# Reading a Charged Helical Groove: Worked Trials on a Sel1 Repeat Protein

The target is a Sel1 repeat family protein from a Gammaproteobacteria bacterium, and the sequence may be one domain of it. Sel1 repeats are short helical units that commonly take part in protein-protein contacts.

Target sequence: MIFAEERSSTTQFELGQMFRKAEPRSKDFSKAAEWFTHSAEHGYRKAQFKIGVMYARGLGVKCDYVRAYAWLKIAAAQGSHRAIVYLKKLASKMQIDQLSRGHVLARYYYQTYVAAFAT

The site is mostly helical. It is rich in positive charge, with target residues Arg20, Lys50, Arg57, Arg82, Lys89 and Arg107 among others. Between the charges lie greasy and aromatic patches that include target residues Phe49, Val53, Ile84, Leu87 and Tyr110.

The binder is a small protein of four helices, many of its residues acidic.

Starting design: SRRRRRSSDDDALDFDELNRRLFDNDNEDDDDAYAAKSPEYQAYRRYIRRGLASGGGTAADIALDYVPDKVAQ

Predicted complex (target, then binder):
């Protein structure tokens, strides 16, 4: 009730977790990714990690290593330890041009979804 | 058949374990605390500290320039 009315980044993350962890009949990776994306776009570090991994795996979204890298980079910049470990493995599977595009996208994501909220 | 580089199989095993450990688990804080002790994170932390000490910009700028080292896999 409260989290739906607040629309806070934490509430959006919890909705994403609900769809990810739901019983098999209620589980919905597309809806999970949708809510994690909303939460990540509000600067929530845990959601940025989750959506980053979902892009790396193609869970609920089309697999996209460049977007995965970018989300994980900004989660790491906000202190996510898991993001750093995951980035190491993800980078090992990426080509040089994908890494370059990932760096550019990460700076854009940071400016748009992190720096905009850090007054 | 030719000895196909079984990279997808080896990567899948590594990646599957990483996914199970860091994503599929419902223990968010425990998994993040475990990752904080990793060699990967310790190297990252040293990189950030060195960049700050050398006047390399904000912590965010330094973090966004970080490139994971492939050698440590």
């Amino acid at each position: 009730m409260i989290f739906a009315e607040e629309r806070s980044s934490t509430t959006q993350f919890e909705l994403g977790q609900m769809f990810r962890k739901a019983e098999p009949r209620s589980k919905d990776f597309s809806k999970a990714a949708e809510w994690f994306t909303h939460s990540a776009e509000h600067g929530y570090r845990k959601a940025q990690f989750k959506i980053g991994v979902m892009y790396a795996r193609g869970l609920g979204v089309k697999c996209d290593y460049v977007r995965a890298y970018a989300w994980l980079k900004i989660a790491a910049a906000q202190g996510s330890h898991r993001a750093i470990v995951y980035l190491k493995k993800l980078a090992s599977k990426m080509q040089i041009d994908q890494l370059s595009r990932g760096h550019v996208l990460a700076r854009y994501y940071y400016q748009t979804y992190v720096a905009a909220f850090a007054t | 058949s030719r000895r196909r580089r079984r990279s997808s199989d080896d990567d899948a095993l590594d990646f599957d374990e990483l996914n199970r450990r860091l994503f599929d688990n419902d223990n968010e804080d425990d998994d993040d605390a475990y990752a904080a002790k990793s060699p990967e994170y310790q190297a990252y932390r040293r990189y950030i500290r060195r960049g700050l000490a050398s006047g390399g910009g904000t912590a965010a700028d330094i973090a966004l320039d970080y490139v994971p080292d492939k050698v440590a896999q």

Every structure and outcome below is computed, not measured, so real binding could turn out differently. The baseline is the best design so far, and at first it is the starting design.

## Helix 1, helix 4 and the loop that follows

Trial 1. Compare the Phe15→Leu, Tyr41→Leu, Asp65→Glu variant with the baseline: which binds the target more tightly? In helix 1, Phe15 packs against target residues Tyr86, Lys89, Leu90 and Lys93. In helix 3, Tyr41 packs on target His81 and Ile84. In helix 4, Asp65 forms a salt bridge with target Arg107.

Prediction: The baseline does, so it stands. Leu15 gives up only target Leu90, while Leu41 and Glu65 keep their predecessors' contacts. Elsewhere, the binder's Glu28 loses its links to target Gln17 and Arg82. The edited positions themselves explain little, and the three edits cannot be separated here.

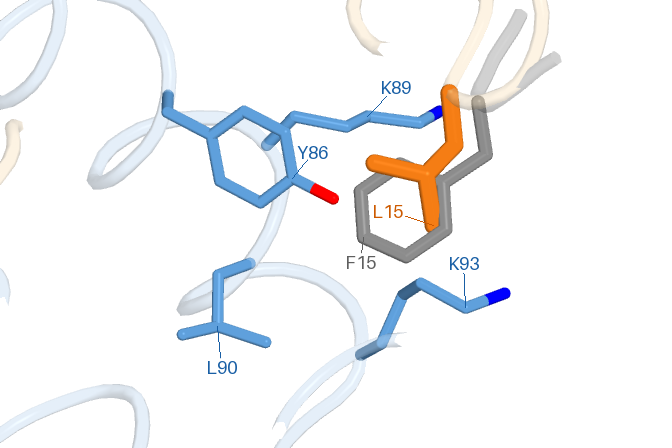
Close-up of Phe15→Leu, with the old side chain gray, the new one orange and target residues Tyr86, Lys89, Leu90 and Lys93 blue. These views use one predicted model apiece and draw its polar contacts as dashes; the text follows the consensus of the predictions, so the two can differ.

Trial 2. With Leu22→Phe, Asp31→Asn and Tyr66→Asn, is binding to the target tightened or loosened? Leu22, in helix 1, packs on target Arg82 and Val85, and its backbone hydrogen-bonds to Arg82. Asp31, in helix 2, only grazes target Arg82. Tyr66, in the loop after helix 4, makes a backbone hydrogen bond to target Lys73.

Prediction: Loosened, by the look of it; the baseline is unchanged. Phe22 keeps the old contacts and adds target Phe49, but Asn66 holds nothing steadily and the whole binder shifts. Losing the anchor at position 66 may contribute, though the trial cannot isolate it.

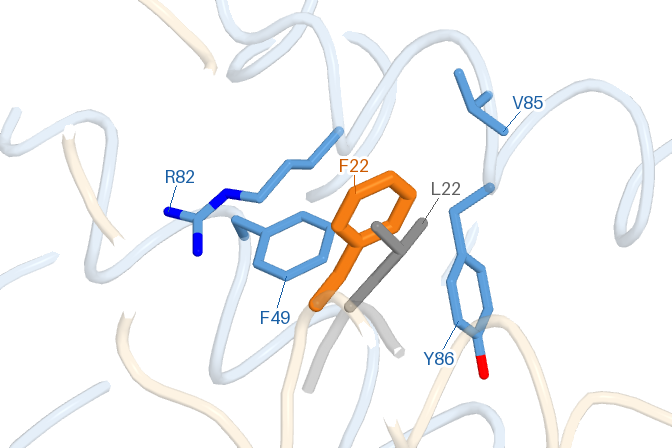
Close-up of Leu22→Phe, with target residues Phe49, Arg82, Val85 and Tyr86.

Trial 3. Is the Leu64→Phe variant likely to gain or lose affinity for the target? Leu64, in helix 4, packs on target Ala106, Arg107 and Tyr110, and its backbone hydrogen-bonds to target Lys73 and His103.

Prediction: Likely to lose affinity, so Leu64 stays. The model finds no placement for this variant that can be trusted, so there are no new contacts to read. A plausible inference is that the larger aromatic ring fits this spot less well than leucine.

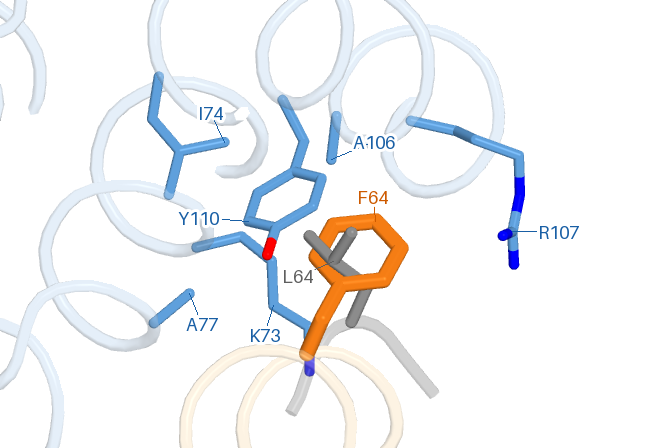
Close-up of Leu64→Phe, with target residues Lys73, Ile74, Ala77, Ala106, Arg107 and Tyr110.

## Helix 2, beside target His81 and Arg82

Trial 4. Is the Asp32→Glu variant a stronger or weaker binder than the baseline? Asp32 forms a salt bridge with target Arg82, packs on target His81 and Arg82, and hydrogen-bonds to both.

Prediction: Stronger, and Glu32 joins the baseline. Glu32 keeps the salt bridge and the hydrogen bonds to the backbone of target His81 and Arg82, and it adds packing and a hydrogen bond at target Ser80. It gives up the packing on His81. The likely reason is that glutamate carries the same charge on a longer side chain, so it can reach more of the target.

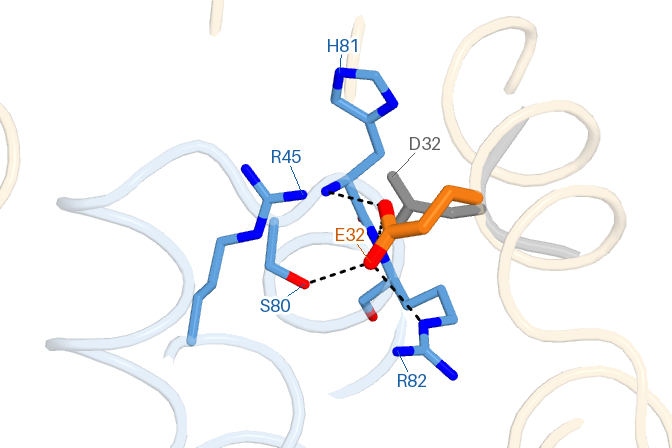
Close-up of Asp32→Glu, with target residues Arg45, Ser80, His81 and Arg82.

Trial 5. Is binding lost with Ala36→Gly? Ala36 packs on target His81.

Prediction: No, it's preserved, at about the baseline's level; Ala36 is kept. Gly36 makes only marginal contact with target His81, while the binder's Glu32 now packs there. Alanine's side chain is a single methyl group, so there was probably little to lose.

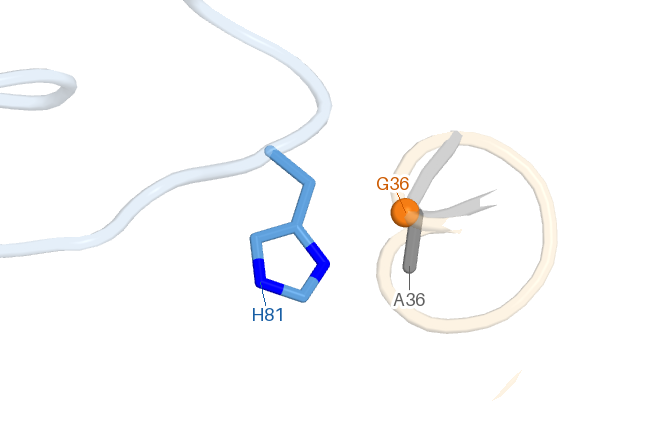
Close-up of Ala36→Gly, with target residue His81.

Trial 6. Compare the Asp31→Gln variant with the baseline: which binds the target more tightly? In the current baseline, Asp31 packs on target Arg82 and forms a salt bridge with it.

Prediction: Neither; they look equivalent, and Asp31 stays. Gln31 still packs on target Arg82 and replaces the salt bridge with a hydrogen bond. That polar substitute may be enough here, given that the binder's Glu32 also holds Arg82.

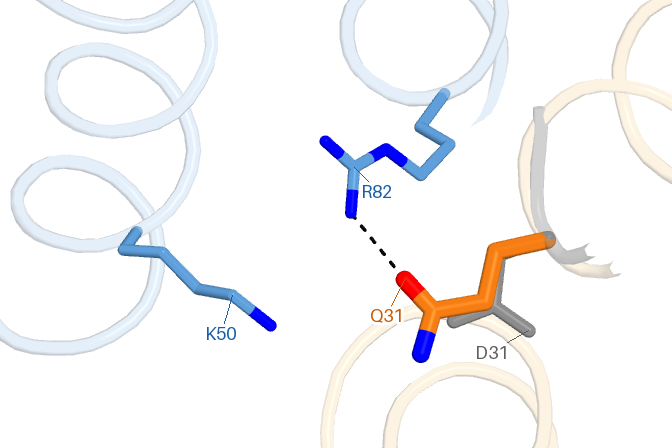
Close-up of Asp31→Gln, with target residues Lys50 and Arg82.

## The loop after helix 4, and helix 2 again

Trial 7. With Tyr66→Trp, is binding to the target tightened or loosened? Tyr66 contributes a backbone hydrogen bond to target Lys73 and no steady side-chain contact.

Prediction: Tightened, by the look of it, and Trp66 joins the baseline. The backbone hydrogen bond survives, and the new side chain packs on target Ile84 and Leu87. The gain probably comes from a large aromatic surface covering greasy residues that tyrosine left untouched.

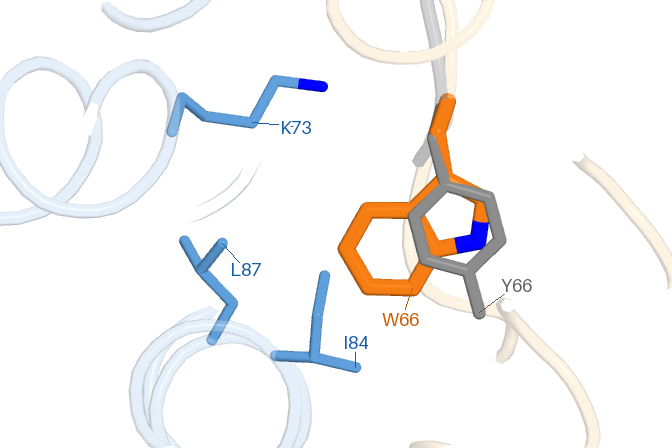
Close-up of Tyr66→Trp, with target residues Lys73, Ile84 and Leu87.

Trial 8. Is the Glu32→Met, Leu64→Thr, Val67→Ala variant likely to gain or lose affinity for the target? Glu32 holds target Ser80, His81 and Arg82. Leu64 packs on target Ala77, Arg107 and Tyr110 and has a backbone hydrogen bond to Lys73. Val67, in the loop, packs on target His103.

Prediction: Likely to lose affinity, and by a large margin; all three edits are dropped. Met32 packs only on target His81, Thr64 keeps only the backbone hydrogen bond, and Ala67 merely brushes target Tyr69 and Lys73. Losing a negative charge and greasy packing together plausibly explains the drop, but the shares are unknown.

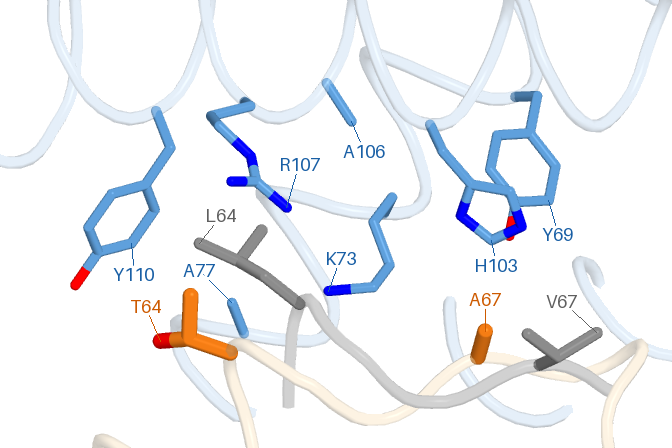
Close-up of Leu64→Thr and Val67→Ala, with target residues Tyr69, Lys73, Ala77, His103, Ala106, Arg107 and Tyr110.

Trial 9. Is the Glu32→Arg variant a stronger or weaker binder than the baseline? This edit tests position 32 alone, where Glu32 has its salt bridge with target Arg82 and its hydrogen bonds around Ser80 and His81.

Prediction: Weaker, so Glu32 remains. Arg32 packs on target His81 and keeps none of the other contacts. The likely reason is charge: a positive side chain cannot pair with target Arg82 and would tend to be repelled by it.

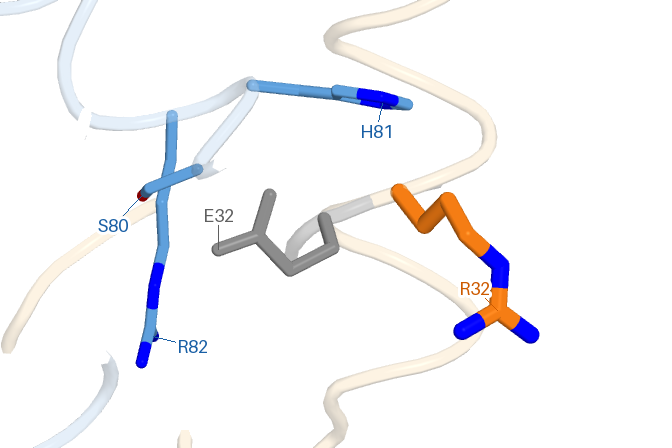
Close-up of Glu32→Arg, with target residues Ser80, His81 and Arg82.

## Helix 1 and the end of the chain

Trial 10. Is binding lost with Phe23→Tyr, Tyr44→Leu and Leu64→Tyr? Phe23, in helix 1, packs on target Arg20, Lys50, Val53, Met54 and Leu59, with a backbone hydrogen bond to Lys50. Tyr44, in helix 3, packs on target Ile84. Leu64 packs on target Ala77, Arg107 and Tyr110.

Prediction: Yes, binding declines, and severely; the baseline holds. No trustworthy placement emerges for the variant, so the contacts cannot show which edit does the damage.

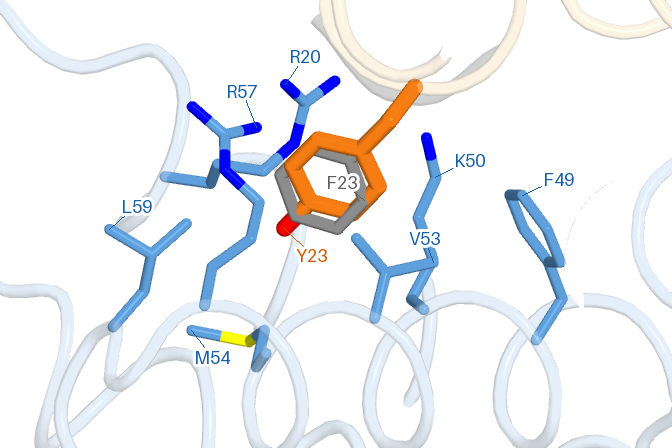
Close-up of Phe23→Tyr, with target residues Arg20, Phe49, Lys50, Val53, Met54, Arg57 and Leu59.

Trial 11. Compare the Leu22→His, Tyr41→Arg, Lys70→Ile variant with the baseline: which binds the target more tightly? Leu22 packs on target Arg82 and Val85, and Tyr41 on target His81 and Ile84. Lys70, near the chain's end, lies loosely by target Ala91 and Ser92.

Prediction: The baseline does, and it carries on unchanged. His22 swaps target Val85 for Phe49, Arg41 holds His81 but drops Ile84, and Ile70 packs on Ala91 and Ser92. Replacing greasy contacts with more polar side chains may be the cost, though the edits came together.

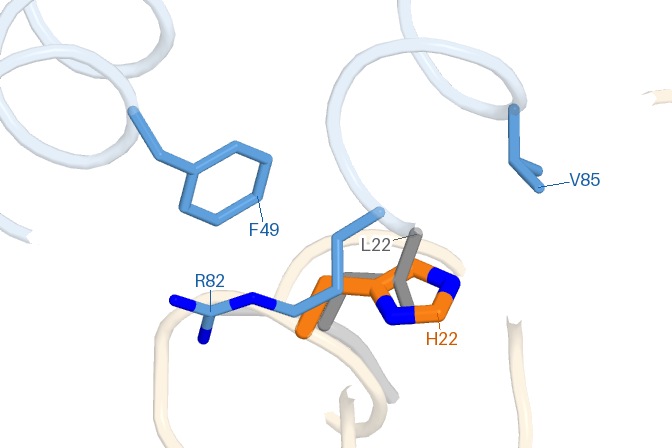
Close-up of Leu22→His, with target residues Phe49, Arg82 and Val85.

Trial 12. With Lys70→Leu, is binding to the target tightened or loosened? Lys70 has only its loose contact with target Ala91 and Ser92.

Prediction: Seemingly neither, and Lys70 stays. Leu70 touches nothing steadily. A side chain that contributed so little can probably be exchanged at little cost.

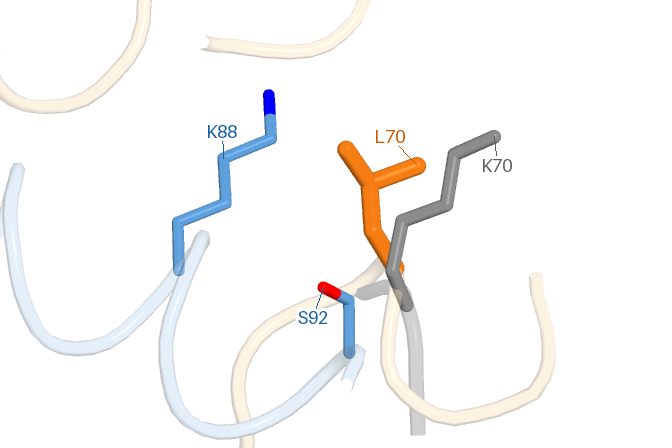
Close-up of Lys70→Leu, with target residues Lys88 and Ser92.

Trial 13. Is the Phe15→Leu variant likely to gain or lose affinity for the target? The edit now stands alone, and Phe15 again packs on target Tyr86, Lys89, Leu90 and Lys93.

Prediction: Likely neither; affinity probably holds, and Phe15 is retained. Leu15 keeps every contact but target Leu90. Both side chains are greasy, which may be what matters here. The decline in trial 1 therefore may owe more to its other edits, although the baseline has changed since.

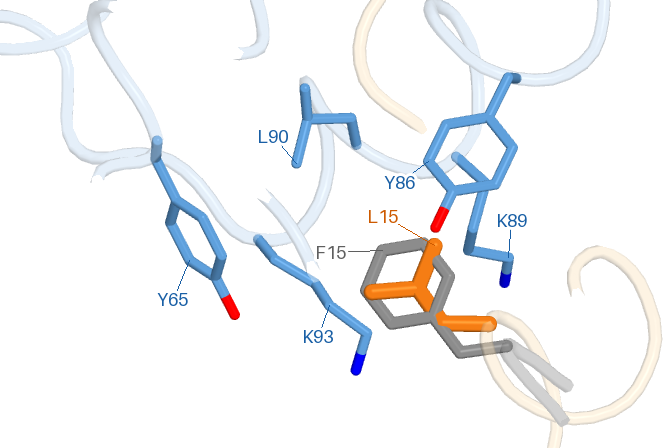
Close-up of Phe15→Leu, with target residues Tyr65, Tyr86, Lys89, Leu90 and Lys93.

## The opening loop and the outer faces of the helices

Trial 14. Is the Asp11→Glu, Ala35→Val, Asp69→Asn variant a stronger or weaker binder than the baseline? Asp11, in the opening loop, forms a salt bridge with target Lys89. Ala35, in helix 2, packs on target His81 and Arg82. Asp69, in the last loop, barely reaches target Lys88.

Prediction: Weaker; none of the edits is adopted. Val35 adds target Val85, and Asn69 gains packing and hydrogen bonds at Lys88. Glu11, however, loses its hold, and the binder's Asp14 also lets go of target Lys89. Those lost charge pairs may outweigh the gains, but no single edit can be blamed.

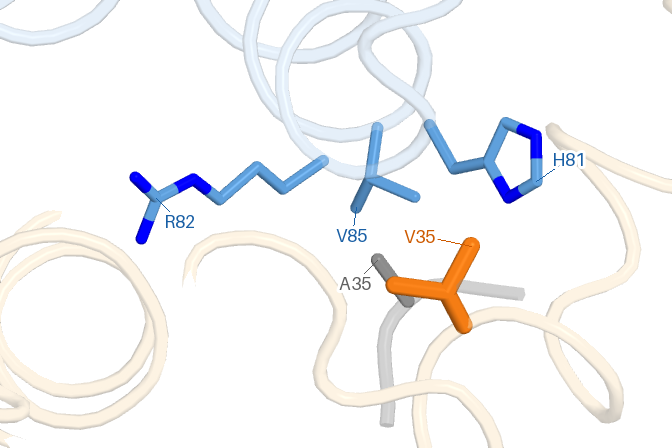
Close-up of Ala35→Val, with target residues His81, Arg82 and Val85.

Trial 15. Is binding lost with Ala60→Glu? Ala60, in helix 4, packs on target Tyr110.

Prediction: No, it's preserved, with no clear advantage, so Ala60 stays. Glu60 packs on the same tyrosine and makes no new contact, which fits the unchanged outcome.

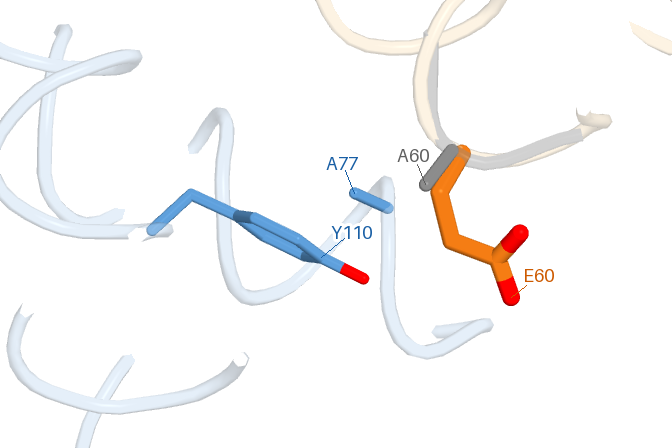
Close-up of Ala60→Glu, with target residues Ala77 and Tyr110.

Trial 16. Compare the Asp10→Leu, Asn19→Thr, Glu40→Ser variant with the baseline: which binds the target more tightly? Asp10, in the opening loop, has no steady contact. Asn19, in helix 1, packs on target Arg57 and Tyr86 and hydrogen-bonds to Tyr86. Glu40, in helix 3, packs on target Val85 and Lys88.

Prediction: The variant does, and all three edits join the baseline. Thr19 and Ser40 reproduce the old contacts, while Leu10 skims target Val85 and Lys89. Nearby, the backbones of the binder's Asp11 and Leu13 now hydrogen-bond to target Lys89, though Asp14 loses its salt bridge there. The resettled opening loop may help, but credit cannot be divided among the edits.

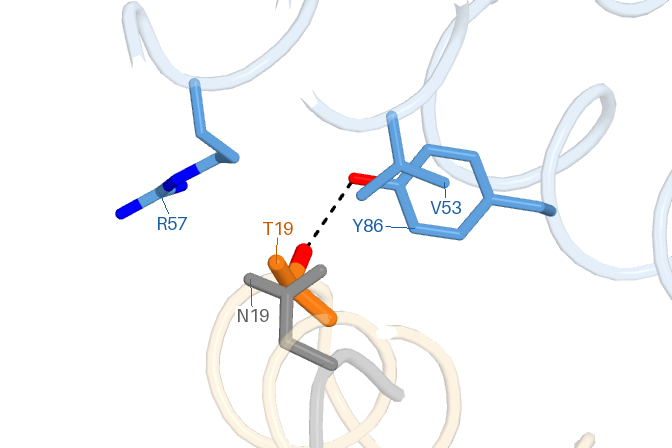
Close-up of Asn19→Thr, with target residues Val53, Arg57 and Tyr86.

Trial 17. With Ser40→Lys, Asp61→Glu and Leu64→Ile, is binding to the target tightened or loosened? Ser40 packs on target Val85 and Lys88. Asp61, in helix 4, has a salt bridge and a backbone hydrogen bond to target Arg107. Leu64 packs on target Arg107 and Tyr110, with backbone hydrogen bonds to Lys73 and His103.

Prediction: Loosened, and sharply; the baseline keeps its residues. The binder shifts, and none of the three new side chains touches the target steadily. Helix 4 appears to lose its grip, but which edit starts this is unclear.

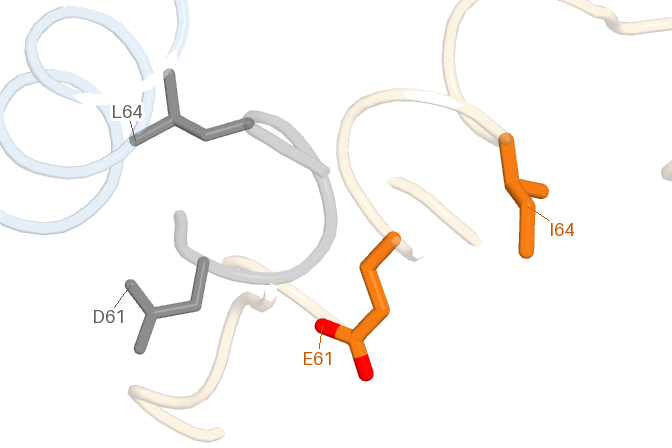
Close-up of Leu64→Ile and Asp61→Glu, with the old binder laid onto the new pose and no target residue close enough to be drawn.

## The whole interface

The best design overall is the baseline left after trial 17. It carries Asp10→Leu, Asn19→Thr, Asp32→Glu, Glu40→Ser and Tyr66→Trp, and it is predicted to bind far better than the starting design.

Final design: SRRRRRSSDLDALDFDELTRRLFDNDNEDDDEAYAAKSPSYQAYRRYIRRGLASGGGTAADIALDWVPDKVAQ

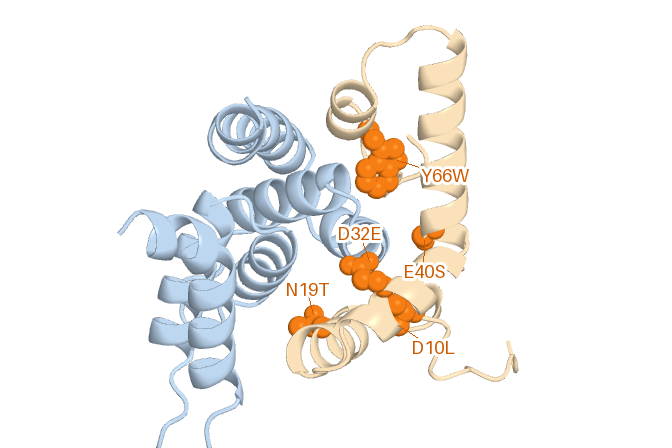
The whole final complex, with the target pale blue, the binder pale orange and the side chains that differ from the start shown as orange spheres.

## What this target wants from a binder

The predictions favor a negative side chain at binder position 32, facing target Arg82. Glutamate does better than aspartate, arginine alone does worse, and methionine appears only in a variant that fails badly. At position 66 they favor a broad aromatic: tryptophan covers target Ile84 and Leu87 and improves on tyrosine.

Position 64 looks best left as leucine, between target Lys73 and Tyr110. Phenylalanine alone weakens predicted binding, and threonine, tyrosine and isoleucine all occur in much weaker combinations. Phe23 fills a greasy pocket and Asp61 pairs with target Arg107; both look worth keeping, but their replacements were only tried alongside other edits.

Some positions are forgiving. Single edits suggest that position 15 accepts phenylalanine or leucine, 31 aspartate or glutamine, 36 alanine or glycine, 60 alanine or glutamate, and 70 lysine or leucine. Leu10, Thr19 and Ser40 are favored as a set, with their separate merits unknown.

The clearest thing to avoid is positive charge facing target Arg82. More tentatively, avoid changes that loosen helix 4 or strip greasy contacts from the groove.